# Tuning an antibody Fv against a PIN domain protein

Target, a PIN domain-containing protein from Nostocales: MTAILDISFLVATVDIKDENYGRILDVIVDSKEVLVLPTTVLPEVCHLLASRLGYPTTKQVLTELAHSNVIIEGIDKTDLKRVTEILDQYTDSKLNFVDATIVAIAERMNITKIFTLNKPIFSIISPQHCAGFEIFPE

Starting Fv: VH: QVQLVQSGAEVKKPGSSVKVSCKASGYNITDYATHWVRQAPGQGLEWMGIIYPDDGVAYYNQRFKGRVTITADESTSTAYMELSSLRSEDTAVYYCARSEEFGIYPDYWGQGTLVTVSS VL: DIVMTQTPLSLSVTPGQPASISCRSSQSLENQIFGDYLHWYLQKPGQSPQLLIYKVSNRDSGVPDRFSGSGSGTDFTLKISRVEAEDVGVYYCMQTLRPRLTFGQGTKLEIK

Backbone model:
């Protein structure tokens, strides 16, 4: 089983002060999922970690991600074409570029689980490869 | 050199308060959290709480809720722990310890401050 | 709360012999992204605790390689391959996964 990590989930996992820290841990402490982290989420993750916890902490988190078993997944031109289709389809929502890259990666890798605190965005999506995303934490 | 130097030993009466200081040197205290940990005579270590000096947010062990206040002063590079309504069971050595804000395991410890509560 | 249980609570070792200390947690300490949040400390007589091993198996700077840590999930072990006189003291495991942060009861190591 495989799950994709988004910005909000990863940041909350690092920051013990986050009000969602306990809910996030409940998802990943007993999880057996293979975790995928889109490279497109990293810029905002680094920005949020630096503003909340400072640069030394941000550097340590990146170091630990680099040594982890998390799969780091980039996008290519085929993904980018799919992203433009998704952005066009959901023009009236708050779905942004990074959200669209998560959907595109999930579709081509056949991933149905999204680890996010942004349930409203992902719950409205009708992905091409399944009936809808399973969103955690609930 | 990372160093944490604590205030000296104190003898207190039941019902009073104590405030222990912890002066940090050799690092920027806004980049690290500070823990407080105590050890009653012949006993193990007990975590009391943590403060993040950059925003001043403190988190407490609920067993001390209402009696412990943890603060920090960036300008003097000093953290403080105040324990109120002292009882004889609060007789312990009190340690401050530094940690990174991620992983939050203490890496450098102060020398400890003995607080004796007796009537 | 995550309860940390150490065994044995006391051990007496002939210099040059190995020692092994067990730490068990009441809940898994594994963050699937960042690993297990289990650490080991030594408190030598009359001293403050000092970090030995962080996140299961990483020796802190200056810690001799005769100290090693292993384990995952709920079961963790600290090993000393050849005990020396300077290793005397009380060993603590600590979890930092979930507040309230907790230590094991301690294991007193003595030389025979």
């Amino acid at each position: 089983m495989t799950a994709i990590l988004d910005i909000s989930f990863l940041v909350a996992t690092v920051d013990i002060k986050d009000e969602n820290y306990g809910r996030i841990l409940d998802v990943i402490v007993d999880s057996k999922e293979v975790l995928v982290l889109p490279t497109t989420v990293l810029p905002e993750v680094c920005h949020l970690l630096a503003s909340r916890l400072g640069y030394p902490t941000t550097k340590q988190v990146l170091t630990e991600l680099a040594h982890s078993n998390v799969i780091i997944e980039g996008i290519d031109k085929t993904d980018l074409k799919r992203v433009t289709e998704i952005l066009d389809q959901y023009t009236d929502s708050k779905l942004n570029f990074v959200d669209a890259t998560i959907v595109a990666i999930a579709e081509r890798m056949n991933i149905t689980k999204i680890f996010t605190l942004n349930k409203p965005i992902f719950s409205i999506i009708s992905p091409q490869h399944c009936a809808g995303f399973e969103i955690f934490p609930e | 050199q990372v160093q944490l130097v604590q205030s000296g030993a104190e003898v207190k009466k039941p019902g009073s308060s104590v405030k222990v200081s912890c002066k940090a040197s050799g690092y920027n205290i806004t980049d690290y959290a500070t823990h407080w940990v105590r050890q009653a005579p012949g006993q193990g270590l007990e975590w009391m709480g943590i403060i993040y000096p950059d925003d001043g947010v403190a988190y407490y062990n609920q067993r001390f809720k209402g009696r412990v206040t943890i603060t920090a002063d960036e300008s003097t590079s000093t953290a403080y722990m105040e324990l109120s309504s002292l009882r004889s069971e609060d007789t312990a050595v009190y340690y401050c310890a530094r940690s990174e804000e991620f992983g939050i395991y203490p890496d450098y410890w102060g020398q400890g401050t003995l607080v004796t509560v007796s009537s | 709360d995550i309860v940390m249980t150490q065994t044995p609570l006391s051990l007496s070792v002939t210099p040059g012999q190995p020692a092994s200390i067990s730490c068990r947690s009441s809940q898994s300490l594994e963050n699937q992204i960042f690993g297990d949040y289990l650490h080991w400390y030594l408190q030598k007589p009359g001293q403050s605790p000092q970090l030995l091993i962080y996140k299961v198996s990483n020796r802190d700077s200056g810690v001799p390689d005769r100290f090693s840590g292993s384990g995952s999930g709920t079961d963790f072990t600290l090993k000393i391959s050849r005990v020396e006189a300077e290793d005397v003291g009380v060993y603590y495991c600590m979890q930092t996964l979930r507040p309230r942060l907790t230590f094991g009861q301690g294991t007193k190591l003595e030389i025979k």

The site is largely helical. Light I33, light F34 and heavy F102 cover a hydrophobic patch that includes target L10, V14, I28, V61 and L65. Around it, heavy D55 pairs with target K17, light R98 with target D26, and light K55 with target E64.

Antibody residues are always marked heavy or light, and all others belong to the target. Numbering is sequential along each chain. All structures and outcomes here come from computational prediction, with nothing measured in a laboratory.

## Round 1

Heavy F102->M + light N31->P + light L97->Y greatly reduces predicted binding. Originally, the heavy F102 ring rests against V14 and V61, while light L97 touches L25 and hydrogen bonds through its backbone to Y21. The variant cannot be placed reliably, so its contacts offer no explanation. The starting Fv remains the working design.

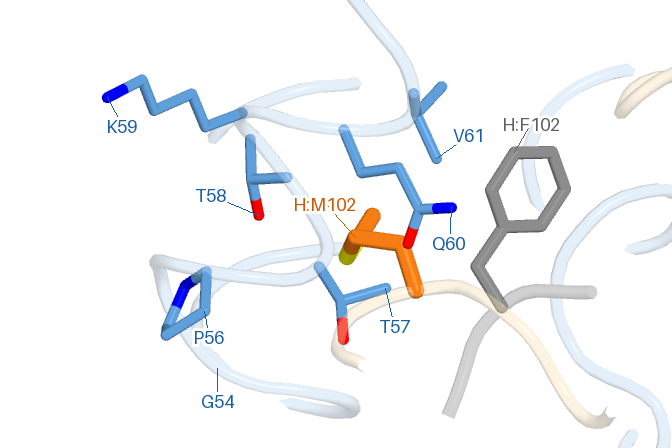
Heavy F102->M is overlaid on the earlier pose near T57, Q60 and V61, with the old side chain gray, the new one orange and target residues blue. Here and below, any dashes link polar atoms that lie close in one sampled model; the text goes by what most predictions agree on, which may be fewer bonds.

## Round 2

Light Q32->H + light R98->V comes out far behind in the prediction. Light Q32 had hydrogen bonded to S31 and the E33 backbone, and light R98 had formed a salt bridge with D26. Valine cannot supply that charge, but with the new pose uncertain, neither mutation can be singled out.

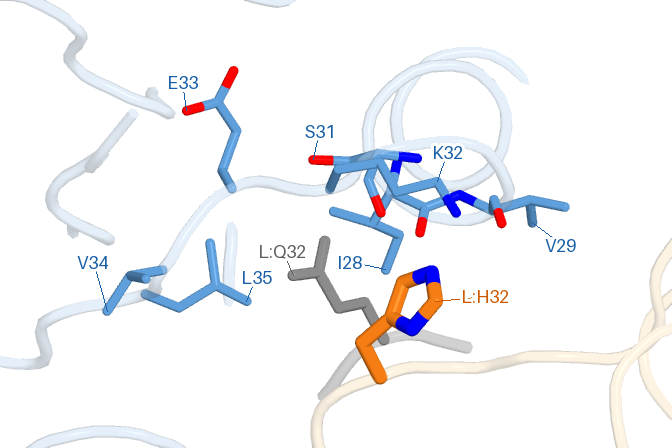
Light Q32->H is superimposed on the earlier pose beside I28, S31 and E33.

## Round 3

With light F34->R + light R98->Q, predicted affinity decreases sharply. No dependable pose emerges. Plausibly, arginine is costly to bury where the ring lay among L10, V14, V61 and L65, although removing the charge opposite D26 may also matter.

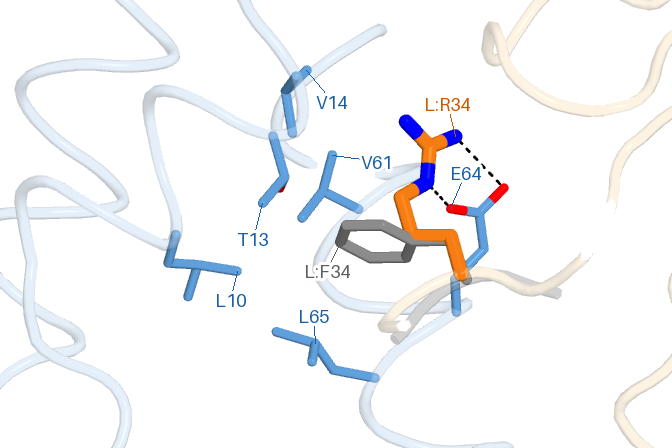
Light F34->R is shown with L10, V14, V61 and L65.

## Round 4

Heavy D55->H + light Q32->R leaves predicted binding essentially unchanged. Heavy H55 trades the K17 salt bridge for packing against K17 and R52 and a hydrogen bond to the R52 backbone. Light R32 still bonds to S31 and the E33 backbone, and leans on K32 in place of L35. Gains and losses may cancel, and neither mutation is kept.

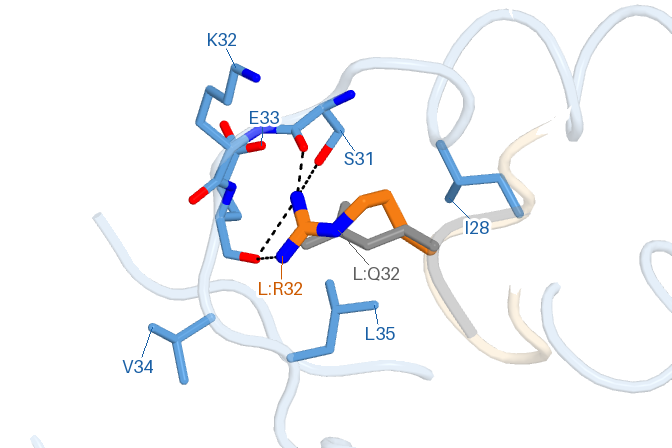
Light Q32->R appears alongside S31, K32, E33 and L35.

## Round 5

Heavy F102->N is strongly disfavored by the calculation. Phenylalanine had spanned V14, Q60, V61 and E64, whereas asparagine only grazes E64. Neighboring heavy E100 and heavy E101 also lose their holds on Q60 and L53. This lone mutation shows that the position matters, probably because a large nonpolar side chain both covers the patch and steadies CDR-H3.

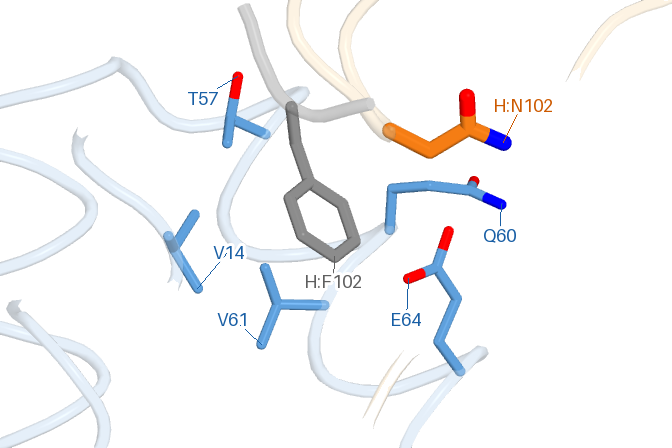
Heavy F102->N is drawn with V14, Q60, V61 and E64.

## Round 6

Heavy E100->T + light P99->L comes out about level with the working design. Threonine preserves the hydrogen bond to Q60, and leucine takes over proline's contact with I16, although heavy Y52 slips away from that residue. The replacements seem to do much the same jobs, and the working design stays as it is.

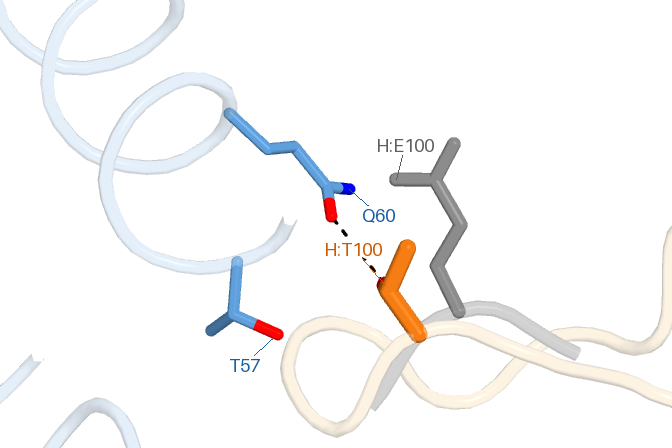
Heavy E100->T is seen near T57 and Q60.

## Round 7

With heavy Y52->F + light F34->W, predicted affinity increases. Heavy F52 still lies against I16 and K17, so those contacts appear not to need the hydroxyl. Light W34 retains the hydrophobic contacts and adds a hydrogen bond to T13. An indole, with its broad face and NH donor, may suit a greasy patch containing a threonine, though its effect is not isolated. Both mutations enter the working design.

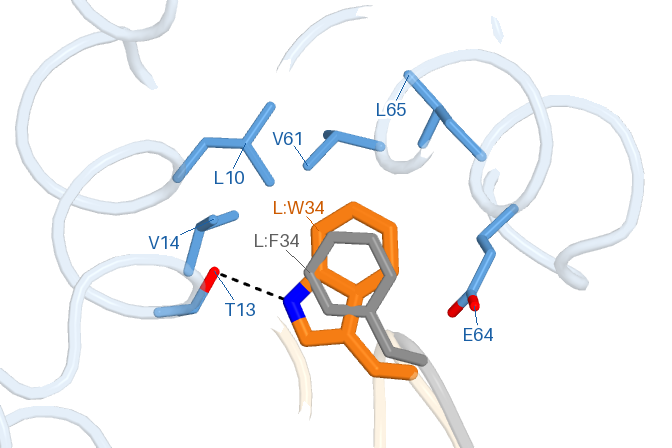
Light F34->W is shown among L10, T13, V14, V61 and L65.

## Round 8

Heavy E101->K improves predicted binding and is carried forward. In the working design, the glutamate had touched L53 and formed a salt bridge with K17. Lysine gives up that bridge, stays against L53 and hydrogen bonds to its backbone, while the heavy F102 backbone gains a bond to Q60. These bonds may seat the loop better than the charge pair did.

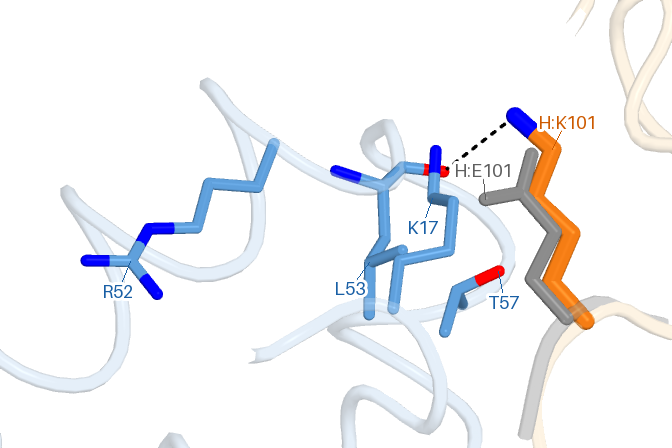
Heavy E101->K appears with K17, R52, L53 and T57.

## Round 9

After heavy G103->L, predicted binding is about the same. Glycine had no consistent contact, and leucine reaches E64. However, the heavy F102 backbone loses its bond to Q60, and light Q32 its bond to S31. These losses may offset the added packing, and glycine is retained.

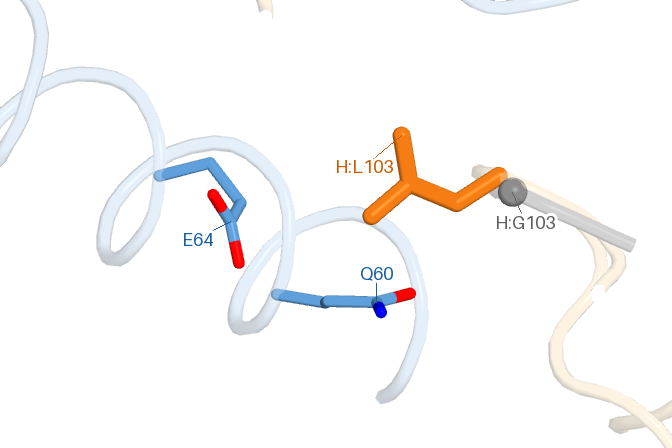
Heavy G103->L is drawn beside Q60 and E64.

## Round 10

Heavy E100->F + light N31->H + light Q32->N comes out ahead in the prediction. Heavy F100 replaces a hydrogen bond to Q60 with packing across P56 and Q60, and heavy Y32 also meets P56. Light H31 settles against T13 and I28, where asparagine had only brushed the target. Light N32 keeps glutamine's contacts with a shorter side chain.

Broader packing probably outweighs the lost hydrogen bonds, but the credit cannot be divided. All three mutations join the working design.

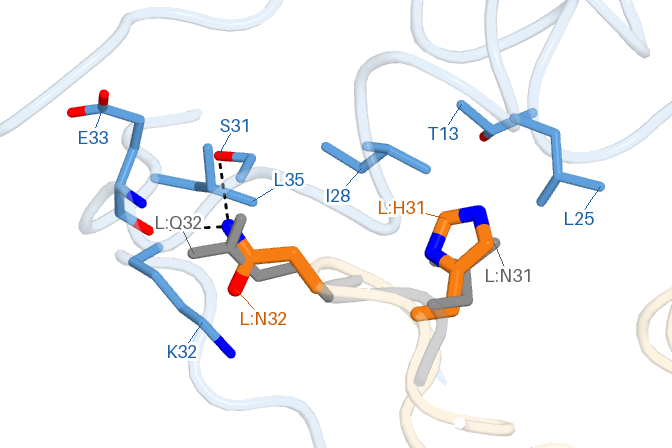
Light Q32->N and light N31->H are shown with T13, I28, S31, E33 and L35.

## Round 11

Predicted affinity decreases with heavy D55->E + heavy F102->E. Heavy E55 maintains the K17 salt bridge. Heavy E102 still reaches V14 and V61, but brings a negative charge close to E64. Repulsion and loss of the ring are likely causes, consistent with round 5, although heavy E55 could contribute. The pair is dropped.

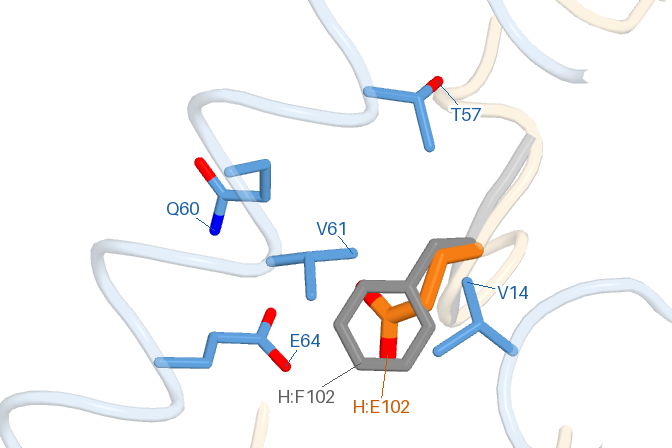
Heavy F102->E is seen with V14, V61 and E64.

## Round 12

Light E30->W + light H31->Q is disfavored by the calculation and is not kept. Despite its size, light W30 only skims the target, as glutamate did. Light Q31 touches I28 and V29 but lacks histidine's contact with T13, and light L97 loses V29. The variant may thus give up useful packing while gaining little from the large ring.

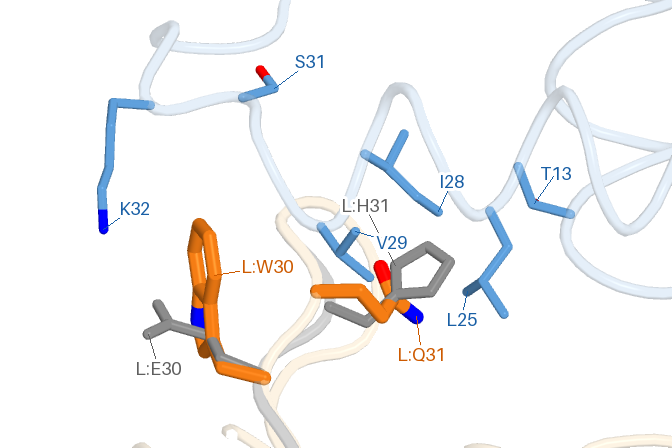
Light H31->Q and light E30->W appear near T13, I28, V29 and S31.

## Round 13

Heavy D55->Y + light I33->N + light R98->K falls far behind the working design in the prediction. Heavy Y55 makes no lasting contact, and K17 loses its salt bridges to this position and heavy D54. Light N33 keeps I28 and L35 but no longer reaches L5, L10 or T13. Light K98, though still positive, does not pair with D26. Lost hydrophobic burial and lost charge pairing could each contribute.

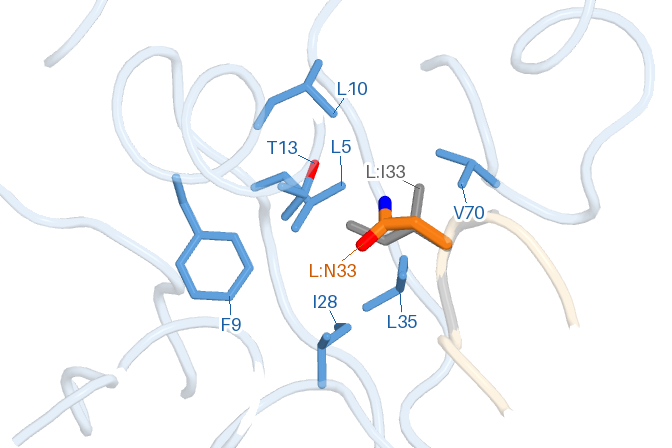
Light I33->N is drawn among L5, L10, T13, I28 and L35.

## Round 14

For heavy F102->H + light H31->W + light W34->T, predicted binding is greatly reduced. Heavy H102 stays on V14 and V61 and gains hydrogen bonds to E64 and the V14 backbone, while light W31 retains T13 and I28. Light T34, however, touches only E64, and light I33 loses L10. The new polar bonds apparently cannot make up for uncovering the hydrophobic patch, though no mutation is isolated. The working design stands.

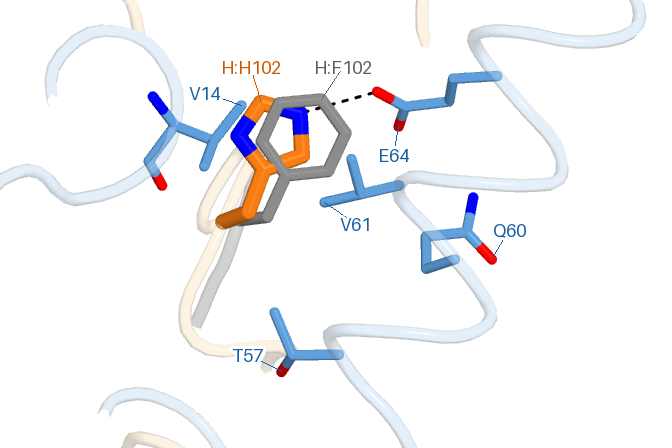
Heavy F102->H is shown beside V14, V61 and E64.

## Round 15

Heavy F100->E + heavy K101->Y + light W34->F lowers predicted affinity and is set aside. Heavy E100 regains its bond to Q60, but the heavy chain's packing around P56 is lost. Heavy Y101 touches L53 without the hydrogen bonds to L53 and T57, and light F34 lacks tryptophan's contacts with L10 and T13. Each mutation removes a residue adopted earlier, so the cost may be shared.

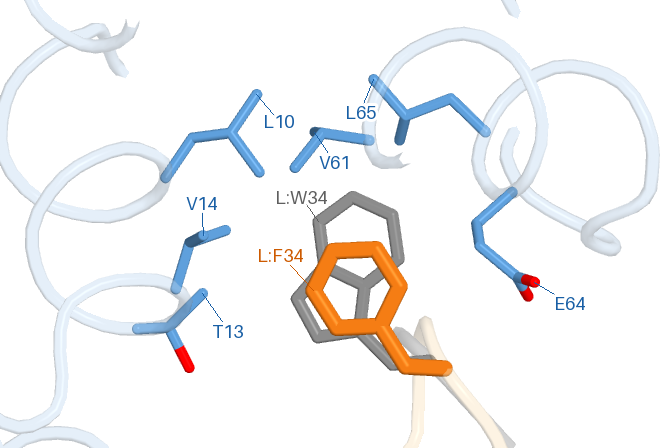
Light W34->F appears with L10, T13, V14 and V61.

## Round 16

Heavy D31->N leaves predicted binding about unchanged and is not adopted. Both side chains rest on P56, suggesting that this contact does not depend on charge. Heavy K101 loses its bond to the L53 backbone without evident cost, so that bond alone is unlikely to explain round 8.

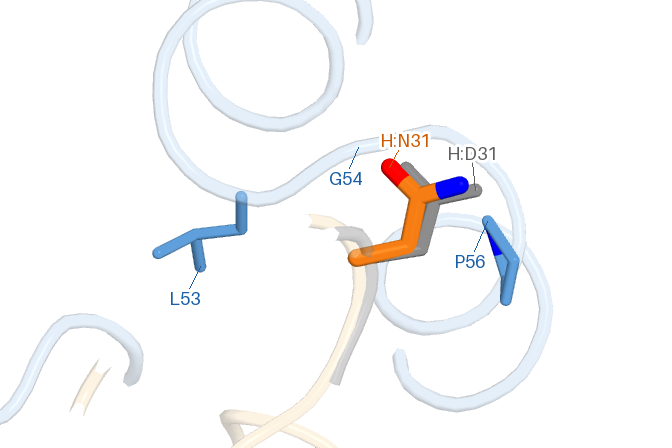
Heavy D31->N is seen near L53, G54 and P56.

## The resulting design

The best design overall is the one from round 10: VH: QVQLVQSGAEVKKPGSSVKVSCKASGYNITDYATHWVRQAPGQGLEWMGIIFPDDGVAYYNQRFKGRVTITADESTSTAYMELSSLRSEDTAVYYCARSFKFGIYPDYWGQGTLVTVSS VL: DIVMTQTPLSLSVTPGQPASISCRSSQSLEHNIWGDYLHWYLQKPGQSPQLLIYKVSNRDSGVPDRFSGSGSGTDFTLKISRVEAEDVGVYYCMQTLRPRLTFGQGTKLEIK

It carries heavy Y52->F + heavy E100->F + heavy E101->K + light N31->H + light Q32->N + light F34->W. Its predicted binding is greatly improved over the start, and its interface is modelled with confidence.

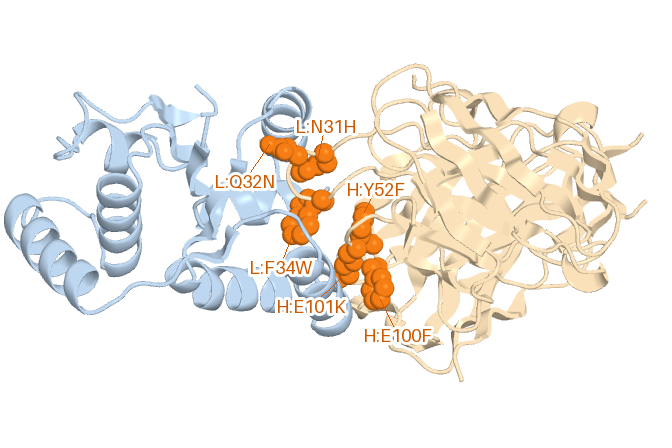
The final complex shows the target in pale blue and the Fv in pale orange, with side chains that differ from the start as orange spheres.

## What this target wants from a binder

The predictions favor substantial nonpolar side chains over the central patch: phenylalanine at heavy 102 against V14 and V61, isoleucine at light 33 against L5, L10 and I28, and tryptophan at light 34, which also bonds to T13. The evidence is most direct for heavy 102.

Around this core, they favor lysine over glutamate at heavy 101. They also favor, as a group, phenylalanine at heavy 100 against P56, histidine at light 31 against T13 and I28, and asparagine at light 32 bonding to S31 and the E33 backbone. At the rim, the favored design keeps an aromatic ring at heavy 52 and matches the target's charges, with heavy D54 and heavy D55 facing K17, light R98 facing D26 and light K55 facing E64.

The predictions argue against small polar or charged residues in the core, including an acid at heavy 102 beside E64. Replacing light R98 also looks risky: every variant that does so falls far behind in the calculation, although each carries other mutations too.